Reshaping a minibinder against a pyridoxamine 5'-phosphate oxidase family protein

The starting design is a 70-residue minibinder that lays its first and third helices against strands and loops of its target, a pyridoxamine 5'-phosphate oxidase family protein from Actinomycetes. All structures and outcomes here come from computation, and none has been measured in the laboratory.

Target sequence, possibly one domain of the protein: MDDVELTHRECVRLLRSPERGRRGIVAIDGLTPALRICLLLDAGDVLIPTGPDSGLVRVAALRPVSLEFTDQDKDGRLRWTVRGIGLARPMTGLDVPRPVPRSTVLAAMPDAFRNGVRVVVARYRGNRSVIPAPRDGSEPRG

Starting design: SKTVKEIDKQQEREFESKVAKKYFKFLKEGKSFEEFKKYVEKLAKKYEKKNPEILELAEDYINIGKREFN

Computed backbone of the complex, before any changes:
Amino acid sequence: MDDVELTHRECVRLLRSPERGRRGIVAIDGLTPALRICLLLDAGDVLIPTGPDSGLVRVAALRPVSLEFTDQDKDGRLRWTVRGIGLARPMTGLDVPRPVPRSTVLAAMPDAFRNGVRVVVARYRGNRSVIPAPRDGSEPRG
Amino acid sequence: SKTVKEIDKQQEREFESKVAKKYFKFLKEGKSFEEFKKYVEKLAKKYEKKNPEILELAEDYINIGKREFN
Repeated sequence: MDDVELTHRECVRLLRSPERGRRGIVAIDGLTPALRICLLLDAGDVLIPTGPDSGLVRVAALRPVSLEFTDQDKDGRLRWTVRGIGLARPMTGLDVPRPVPRSTVLAAMPDAFRNGVRVVVARYRGNRSVIPAPRDGSEPRG
Repeated sequence: SKTVKEIDKQQEREFESKVAKKYFKFLKEGKSFEEFKKYVEKLAKKYEKKNPEILELAEDYINIGKREFN
């Protein structure tokens, strides 16, 4: 099994998208890990939207957080995995990027980031799969 | 009966929990980055002989402090 380790910067680059929205597994100490919609910020921090009166904000404050993002091909094979660690705090109005990123997820949740948690990420680590060599004589010329 | 790996993870969680509490407290109190860094470094010394991974975690949380404190 051939994997390439990724640096923090490479992980942030893999997480970027024009829509900035990704689904990730969020593990807050003391809670069951859950799949949540995450808005990726330029520095690699993450905003996690909550409902209007969220126990998550109260529970997440003062707690370590880990994040896991994956990408898979159509066959379910992992192309890459990115894991992050950080600290959660309640988000403020200053945390919301301006203009708000366009996303089909955000369009379905018109007040998604009025209440939420910012995960201030200390470090991402990750790996990606090496592209397999051709097997049956379909080699590059050489 | 816990394994060494399970004990190391428990120590890491304890370290992280203590750092997280001070991070939030120091932000609210307007403490400086240097005060936060000194706290994290002092706390890490209590754990580093038992769990060398604590040194890496300490660096990670100090880097958060560089971004979050003035």

On binder helix 1, R13 forms a salt bridge with target D29, while E16, A20 and Y23 rest on target P64, R63 and L87, respectively. Binder F24 lies against target L62 and P90.

On helix 3, binder Y61 meets target L87, and I64 covers target L87, V120, V121 and A122. Binder D60, R67 and E68 form salt bridges with target R123, D45 and R89, respectively. Each mutant below changes the binder and is compared with the parent, meaning the best design so far.

Q: Binder K21, on helix 1, only grazes target L62. What does the substitution K21W do?

A: It is predicted to boost binding. W21 settles against L62, probably because a broad indole ring covers this nonpolar loop residue better than a flexible, charged lysine does. The mutant becomes the parent.

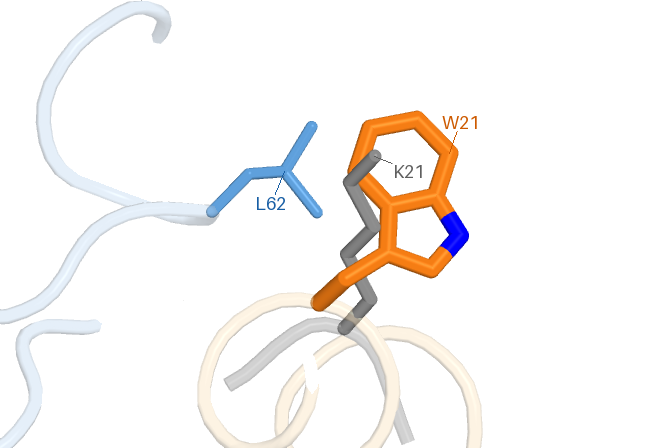
K21W beside target L62, with the old side chain in gray, the new one in orange and the target in blue. Throughout, dashed lines are the polar contacts of just the one model drawn; the text goes by what most predictions agree on, which may be fewer bonds.

Q: On helix 3, binder Y61 rests against target L87. How does Y61G fare?

A: The mutant comes out far behind in the prediction, and it cannot be placed reliably on the target. Glycine removes the ring that covers L87 and also tends to destabilize helices, so either effect could be responsible.

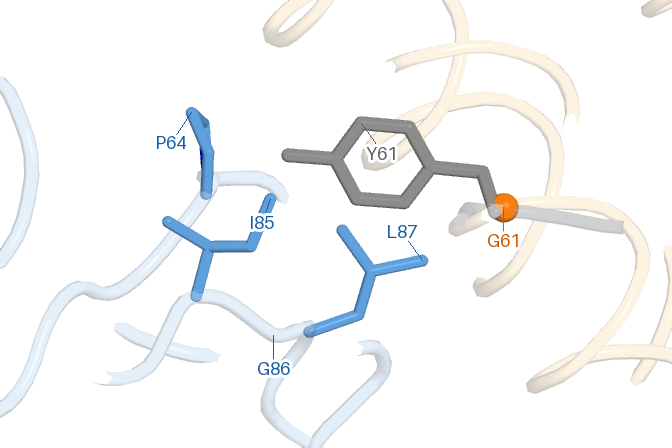
Y61G overlaid on the parent's pose, with target P64, I85, G86 and L87.

Q: In the parent, I64 on helix 3 contacts target G86, L87, V120 and A122. What follows from I64F?

A: This substitution is expected to reduce affinity sharply. No convincing bound arrangement emerges. Isoleucine already sits close against the target's strands, so a larger, rigid ring may hold the helix away from them.

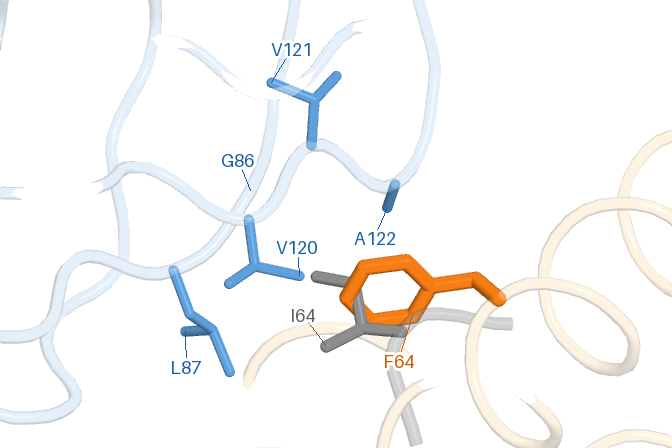
I64F among target G86, L87, V120, V121 and A122.

Q: Binder A20, on helix 1, lies against the target loop residues R63 and P64. What happens with A20F?

A: The mutant is predicted to bind more weakly. It adopts a different pose, in which F20 touches target G21, R22 and I37. The ring probably lacks room at the original site, and the alternative placement seems to be a poorer one.

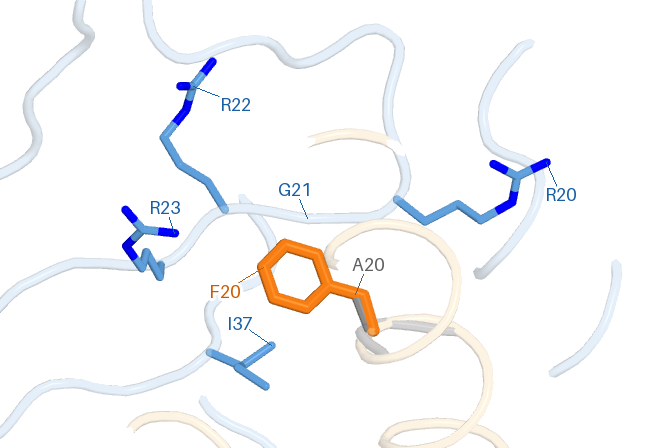
A20F near target G21, R22 and I37, with the parent overlaid on the mutant's pose.

Q: Binder R67, on helix 3, forms a salt bridge with target D45 and a hydrogen bond to the backbone of target V121. What is the effect of R67E?

A: It is predicted to diminish binding greatly, leaving the binder's position uncertain. A likely reason is that glutamate puts a negative charge beside D45 and cannot donate hydrogen bonds as arginine does.

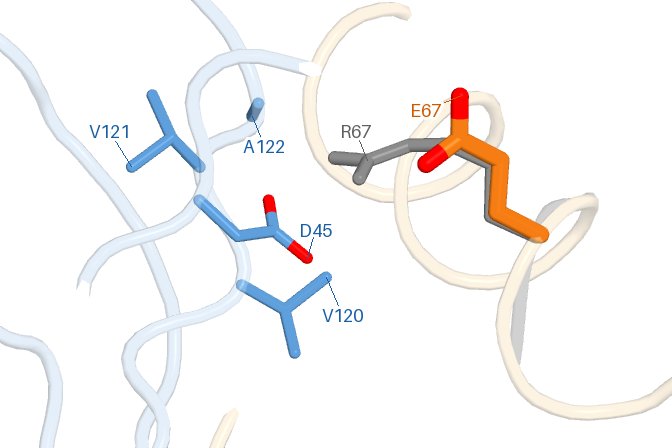
R67E overlaid on the parent's pose, with target D45, V120, V121 and A122.

Q: Binder E68, near the end of helix 3, touches target R89 and V120 and forms a salt bridge with R89. How does E68L compare with the parent?

A: It is predicted to bind far more weakly, and no dependable pose is found. Leucine could in principle keep a nonpolar contact with V120, but it offers R89 no countercharge, which suggests that the salt bridge matters.

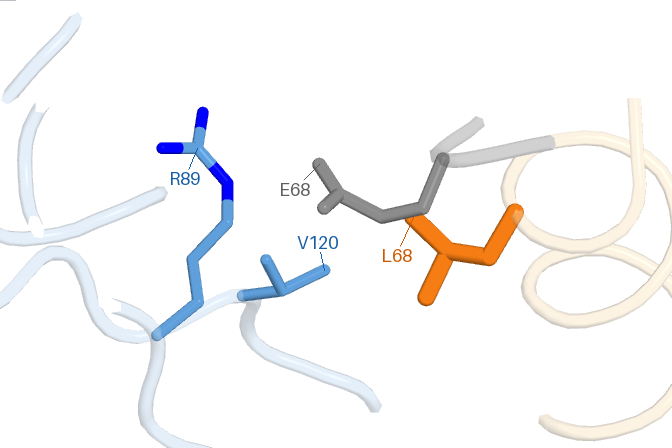
E68L beside target R89 and V120.

Q: Y61Q puts an amide in place of the binder ring that lies on target L87. What is the result?

A: The substitution is expected to reduce affinity substantially. The mutant has no well-defined place on the target. Glutamine suits a helix, so the flexibility of glycine is unlikely to be the whole explanation at this position. Loss of the aromatic surface fits both mutants.

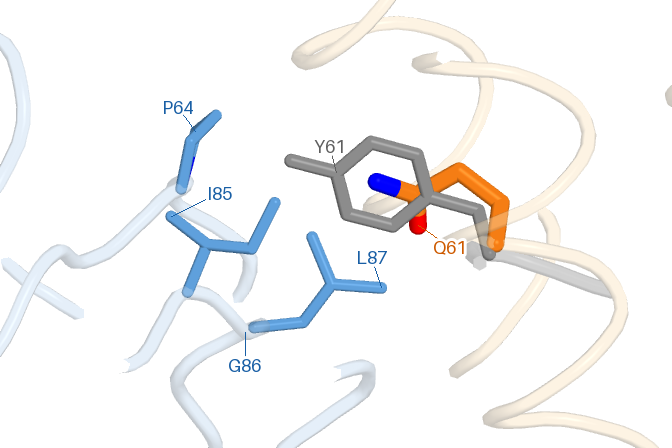
Y61Q with target P64, I85, G86 and L87.

Q: E68W places an indole where the binder's glutamate pairs with target R89 and touches target V120. How does it fare?

A: This mutant comes out far behind in the prediction, without a trustworthy pose. Tryptophan can stack against arginine, but here that apparently cannot replace the charge pair, which leucine also removes. Its bulk may be a further obstacle.

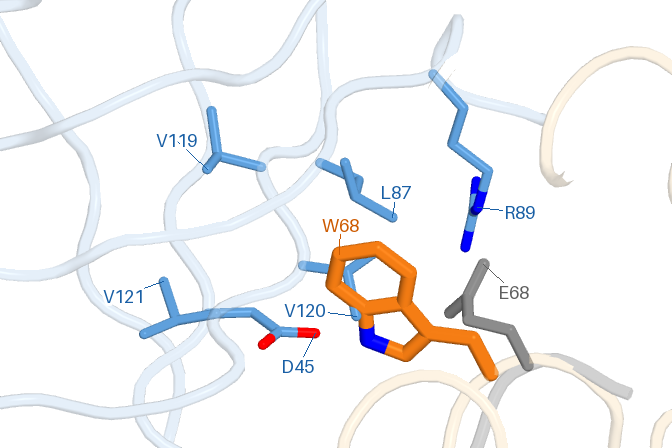
E68W overlaid on the parent's pose, near target D45, L87, R89 and V120.

Q: What does Y61E do, exchanging the binder's tyrosine on target L87 for an acid?

A: It is predicted to diminish binding severely, and the model settles on no clear complex. A carboxylate is costly to strip of water and probably gains little beside a leucine. Together, the glycine, glutamine and glutamate mutants point to a need for a large, mostly nonpolar side chain.

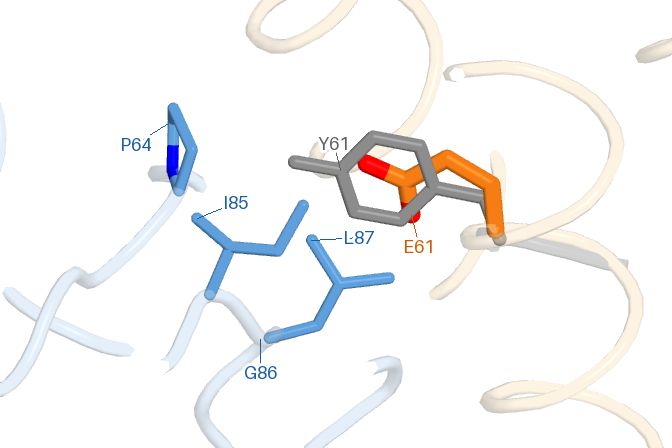
Y61E overlaid on the parent's pose, with target P64, I85, G86 and L87.

Q: Binder Y23 reaches target L87 from helix 1. What happens with Y23Q?

A: The mutant is predicted to bind more weakly. Q23 only brushes L87, binder A20 loses contact with target P64, and binder F24 loses target A61 and P90. A new salt bridge from binder E53 to target R125 does not make up the difference. The tyrosine may both cover L87 and help seat the rest of helix 1.

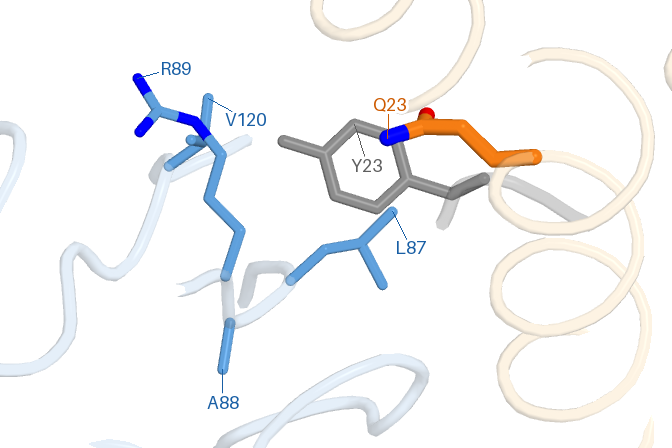
Y23Q with target L87, A88, R89 and V120.

Q: The binder's R67 engages target D45 and the backbone of target V121. How does R67H compare?

A: It is expected to reduce affinity greatly, and no reliable binding mode appears. Histidine is shorter than arginine and mostly uncharged at neutral pH. Taken with R67E, this suggests that the site needs a positive charge able to reach D45.

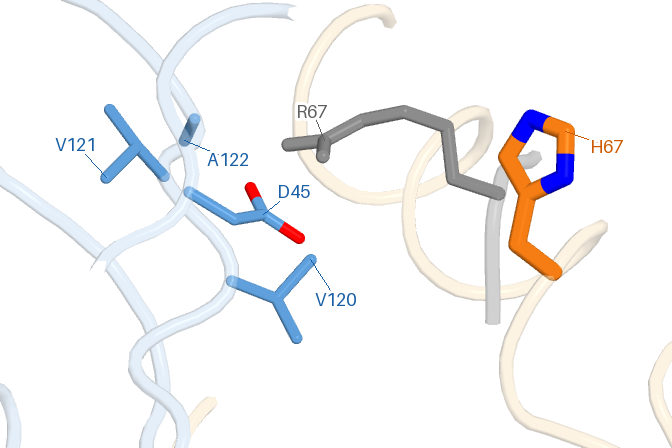
R67H with target D45, V120, V121 and A122.

Q: A20Y puts tyrosine where the binder's methyl group meets target R63 and P64. What follows?

A: The mutant comes out far behind in the prediction. Its placement on the target is unresolved. As with phenylalanine, crowding against the loop is the likely cause, although the contacts do not explain why tyrosine costs more.

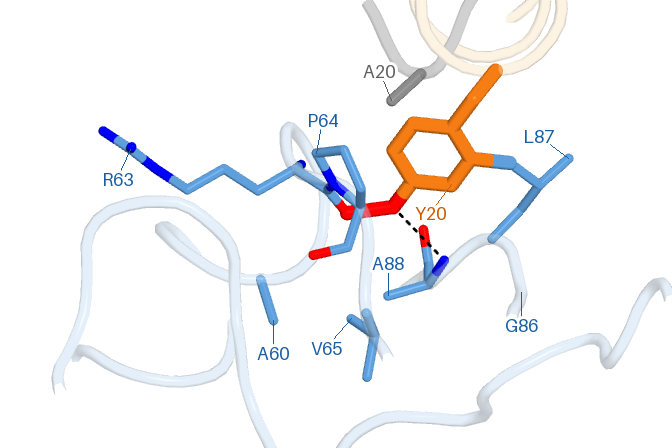
A20Y near target R63, P64, G86 and L87.

Q: Binder E16, on helix 1, leans on target P64. What is the effect of E16I?

A: The mutant is predicted to bind much more weakly, with no credible pose from which to read contacts. A nonpolar residue might seem a natural partner for proline, but isoleucine branches close to the backbone and may fit awkwardly against this loop.

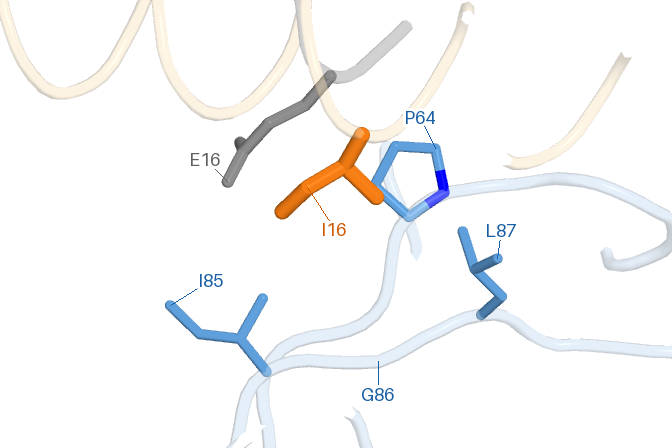
E16I with target P64, I85, G86 and L87.

Q: I64V trims a carbon from the binder side chain that covers target G86, L87, V120 and A122. How does it fare?

A: This substitution is expected to enhance affinity. V64 keeps L87, V120 and A122 while giving up G86, and binder E53 gains a salt bridge with target R123. A smaller side chain may let helix 3 sit more comfortably, consistent with the result for bulky phenylalanine. The parent now carries K21W and I64V.

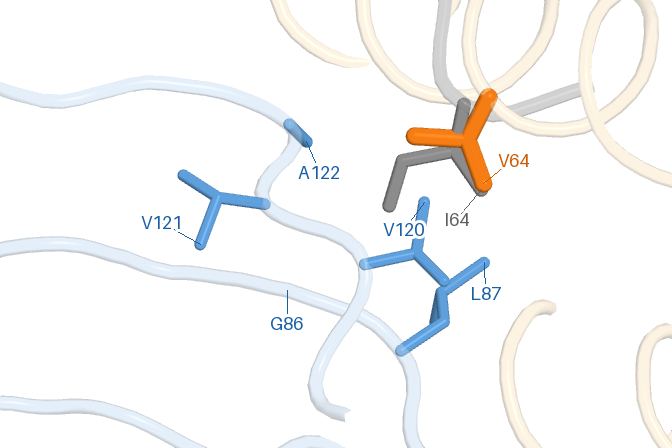
I64V among target G86, L87, V120, V121 and A122.

Q: E68D shortens the binder acid that pairs with target R89 and touches target V120. What does it do?

A: It is predicted to diminish binding greatly. D68 retains the salt bridge with R89 but no longer reaches V120, and the bridge between binder E53 and target R123 disappears. Considering leucine and tryptophan as well, the position seems to need both the charge and the length of glutamate.

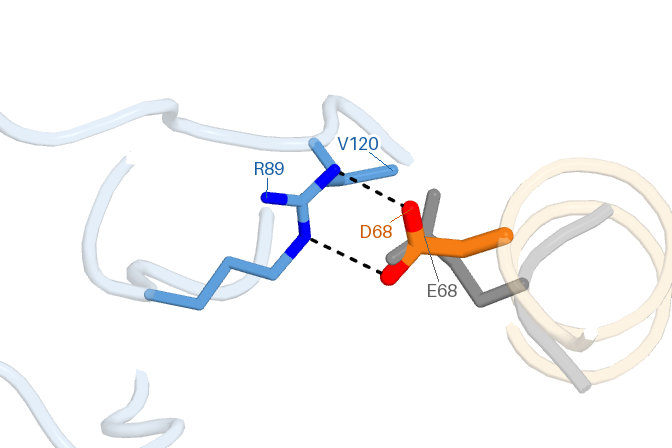
E68D beside target R89 and V120.

Q: With V64 in the parent, binder R67 still contacts target D45 and the backbone of target V121. What does R67E do in this setting?

A: Once again the mutant is predicted to bind far more weakly and lacks a convincing pose. Whatever valine contributes, it apparently cannot offset replacing a salt bridge with neighboring negative charges.

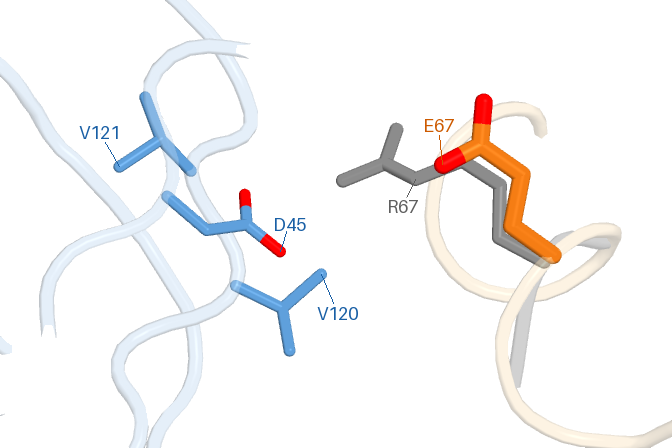
R67E overlaid on the parent's pose, with target D45, V120 and V121.

Q: E16S puts serine in place of the binder glutamate resting on target P64. What is the result?

A: The mutant comes out ahead in the prediction. S16 still touches P64. Elsewhere, target R123 gains a contact with binder L57, while losing its salt bridge to binder E56 and its packing against binder D60. A small polar residue may suit this spot better than glutamate or branched isoleucine, though the contacts alone do not explain the gain. E16S joins K21W and I64V in the parent.

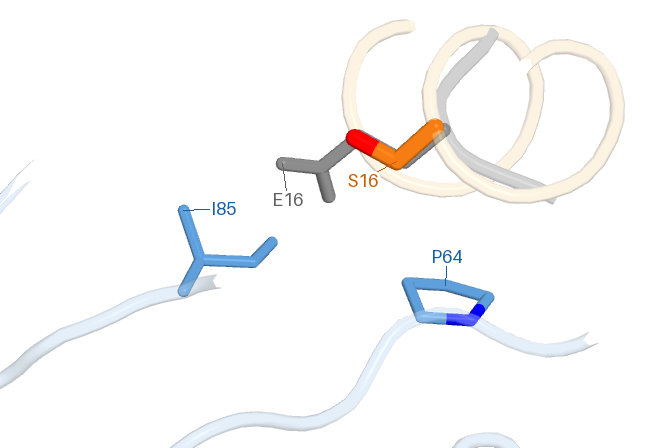
E16S beside target P64 and I85.

Q: In this parent, V19 on helix 1 touches target L87. How does V19L compare?

A: It is expected to reduce affinity. Although longer, L19 makes no consistent contact with the target. Leucine branches farther from the backbone than valine and may point its methyl groups away from L87.

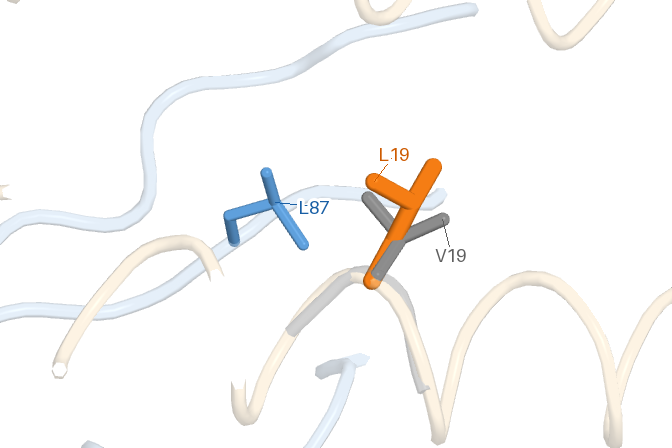
V19L beside target L87.

Q: A20I places a branched aliphatic side chain where the binder's alanine meets target R63 and P64. What happens?

A: The mutant comes out behind in the prediction. I20 keeps both partners and adds target L87. Binder E12 gains a salt bridge with target R123, and binder F24 trades target A61 for L87. Binder S17 exchanges its hydrogen bond to target D29 for contact with P64, while binder V19 loses L87. The added bulk probably nudges helix 1 into a less favorable fit, in keeping with the other enlargements here.

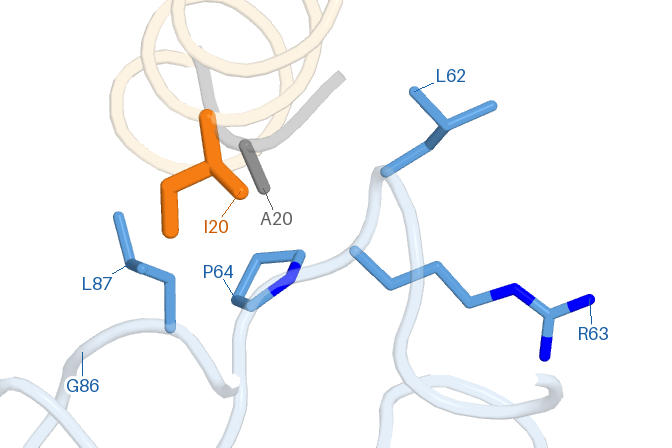
A20I with target L62, R63, P64, G86 and L87.

The best design overall carries E16S, K21W and I64V. It is predicted to bind far more tightly than the starting design, and its interface is modelled with confidence.

Final design: SKTVKEIDKQQEREFSSKVAWKYFKFLKEGKSFEEFKKYVEKLAKKYEKKNPEILELAEDYINVGKREFN

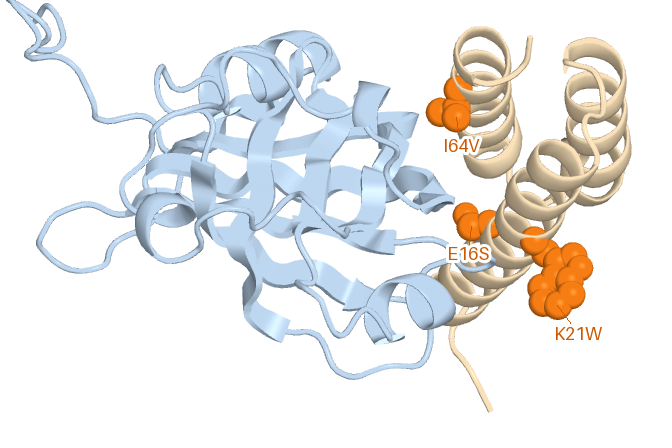
The final complex, with the target in pale blue, the binder in pale orange and the side chains changed by E16S, K21W and I64V as orange spheres.

For this target, the predictions favor close nonpolar cover of L87, supplied by binder V19, Y23, Y61 and V64, together with aromatic cover of target L62 by binder W21 and F24. They favor compact residues where space appears limited: serine at binder position 16, alanine at 20 and valine at 64. Beside this patch they favor long, charged side chains, with binder R67 reaching target D45 and binder E68 reaching target R89 and V120. Binder E53, E56 and D60 also pair with the target's R123 or R125, although no mutant tests them directly.

The predictions argue against enlarging binder positions 20 and 64, placing isoleucine at 16 or leucine at 19, and trading the rings at 23 and 61 for smaller or polar residues. They also strongly disfavor removing the charge at 67 or 68, and even shortening the acid at 68.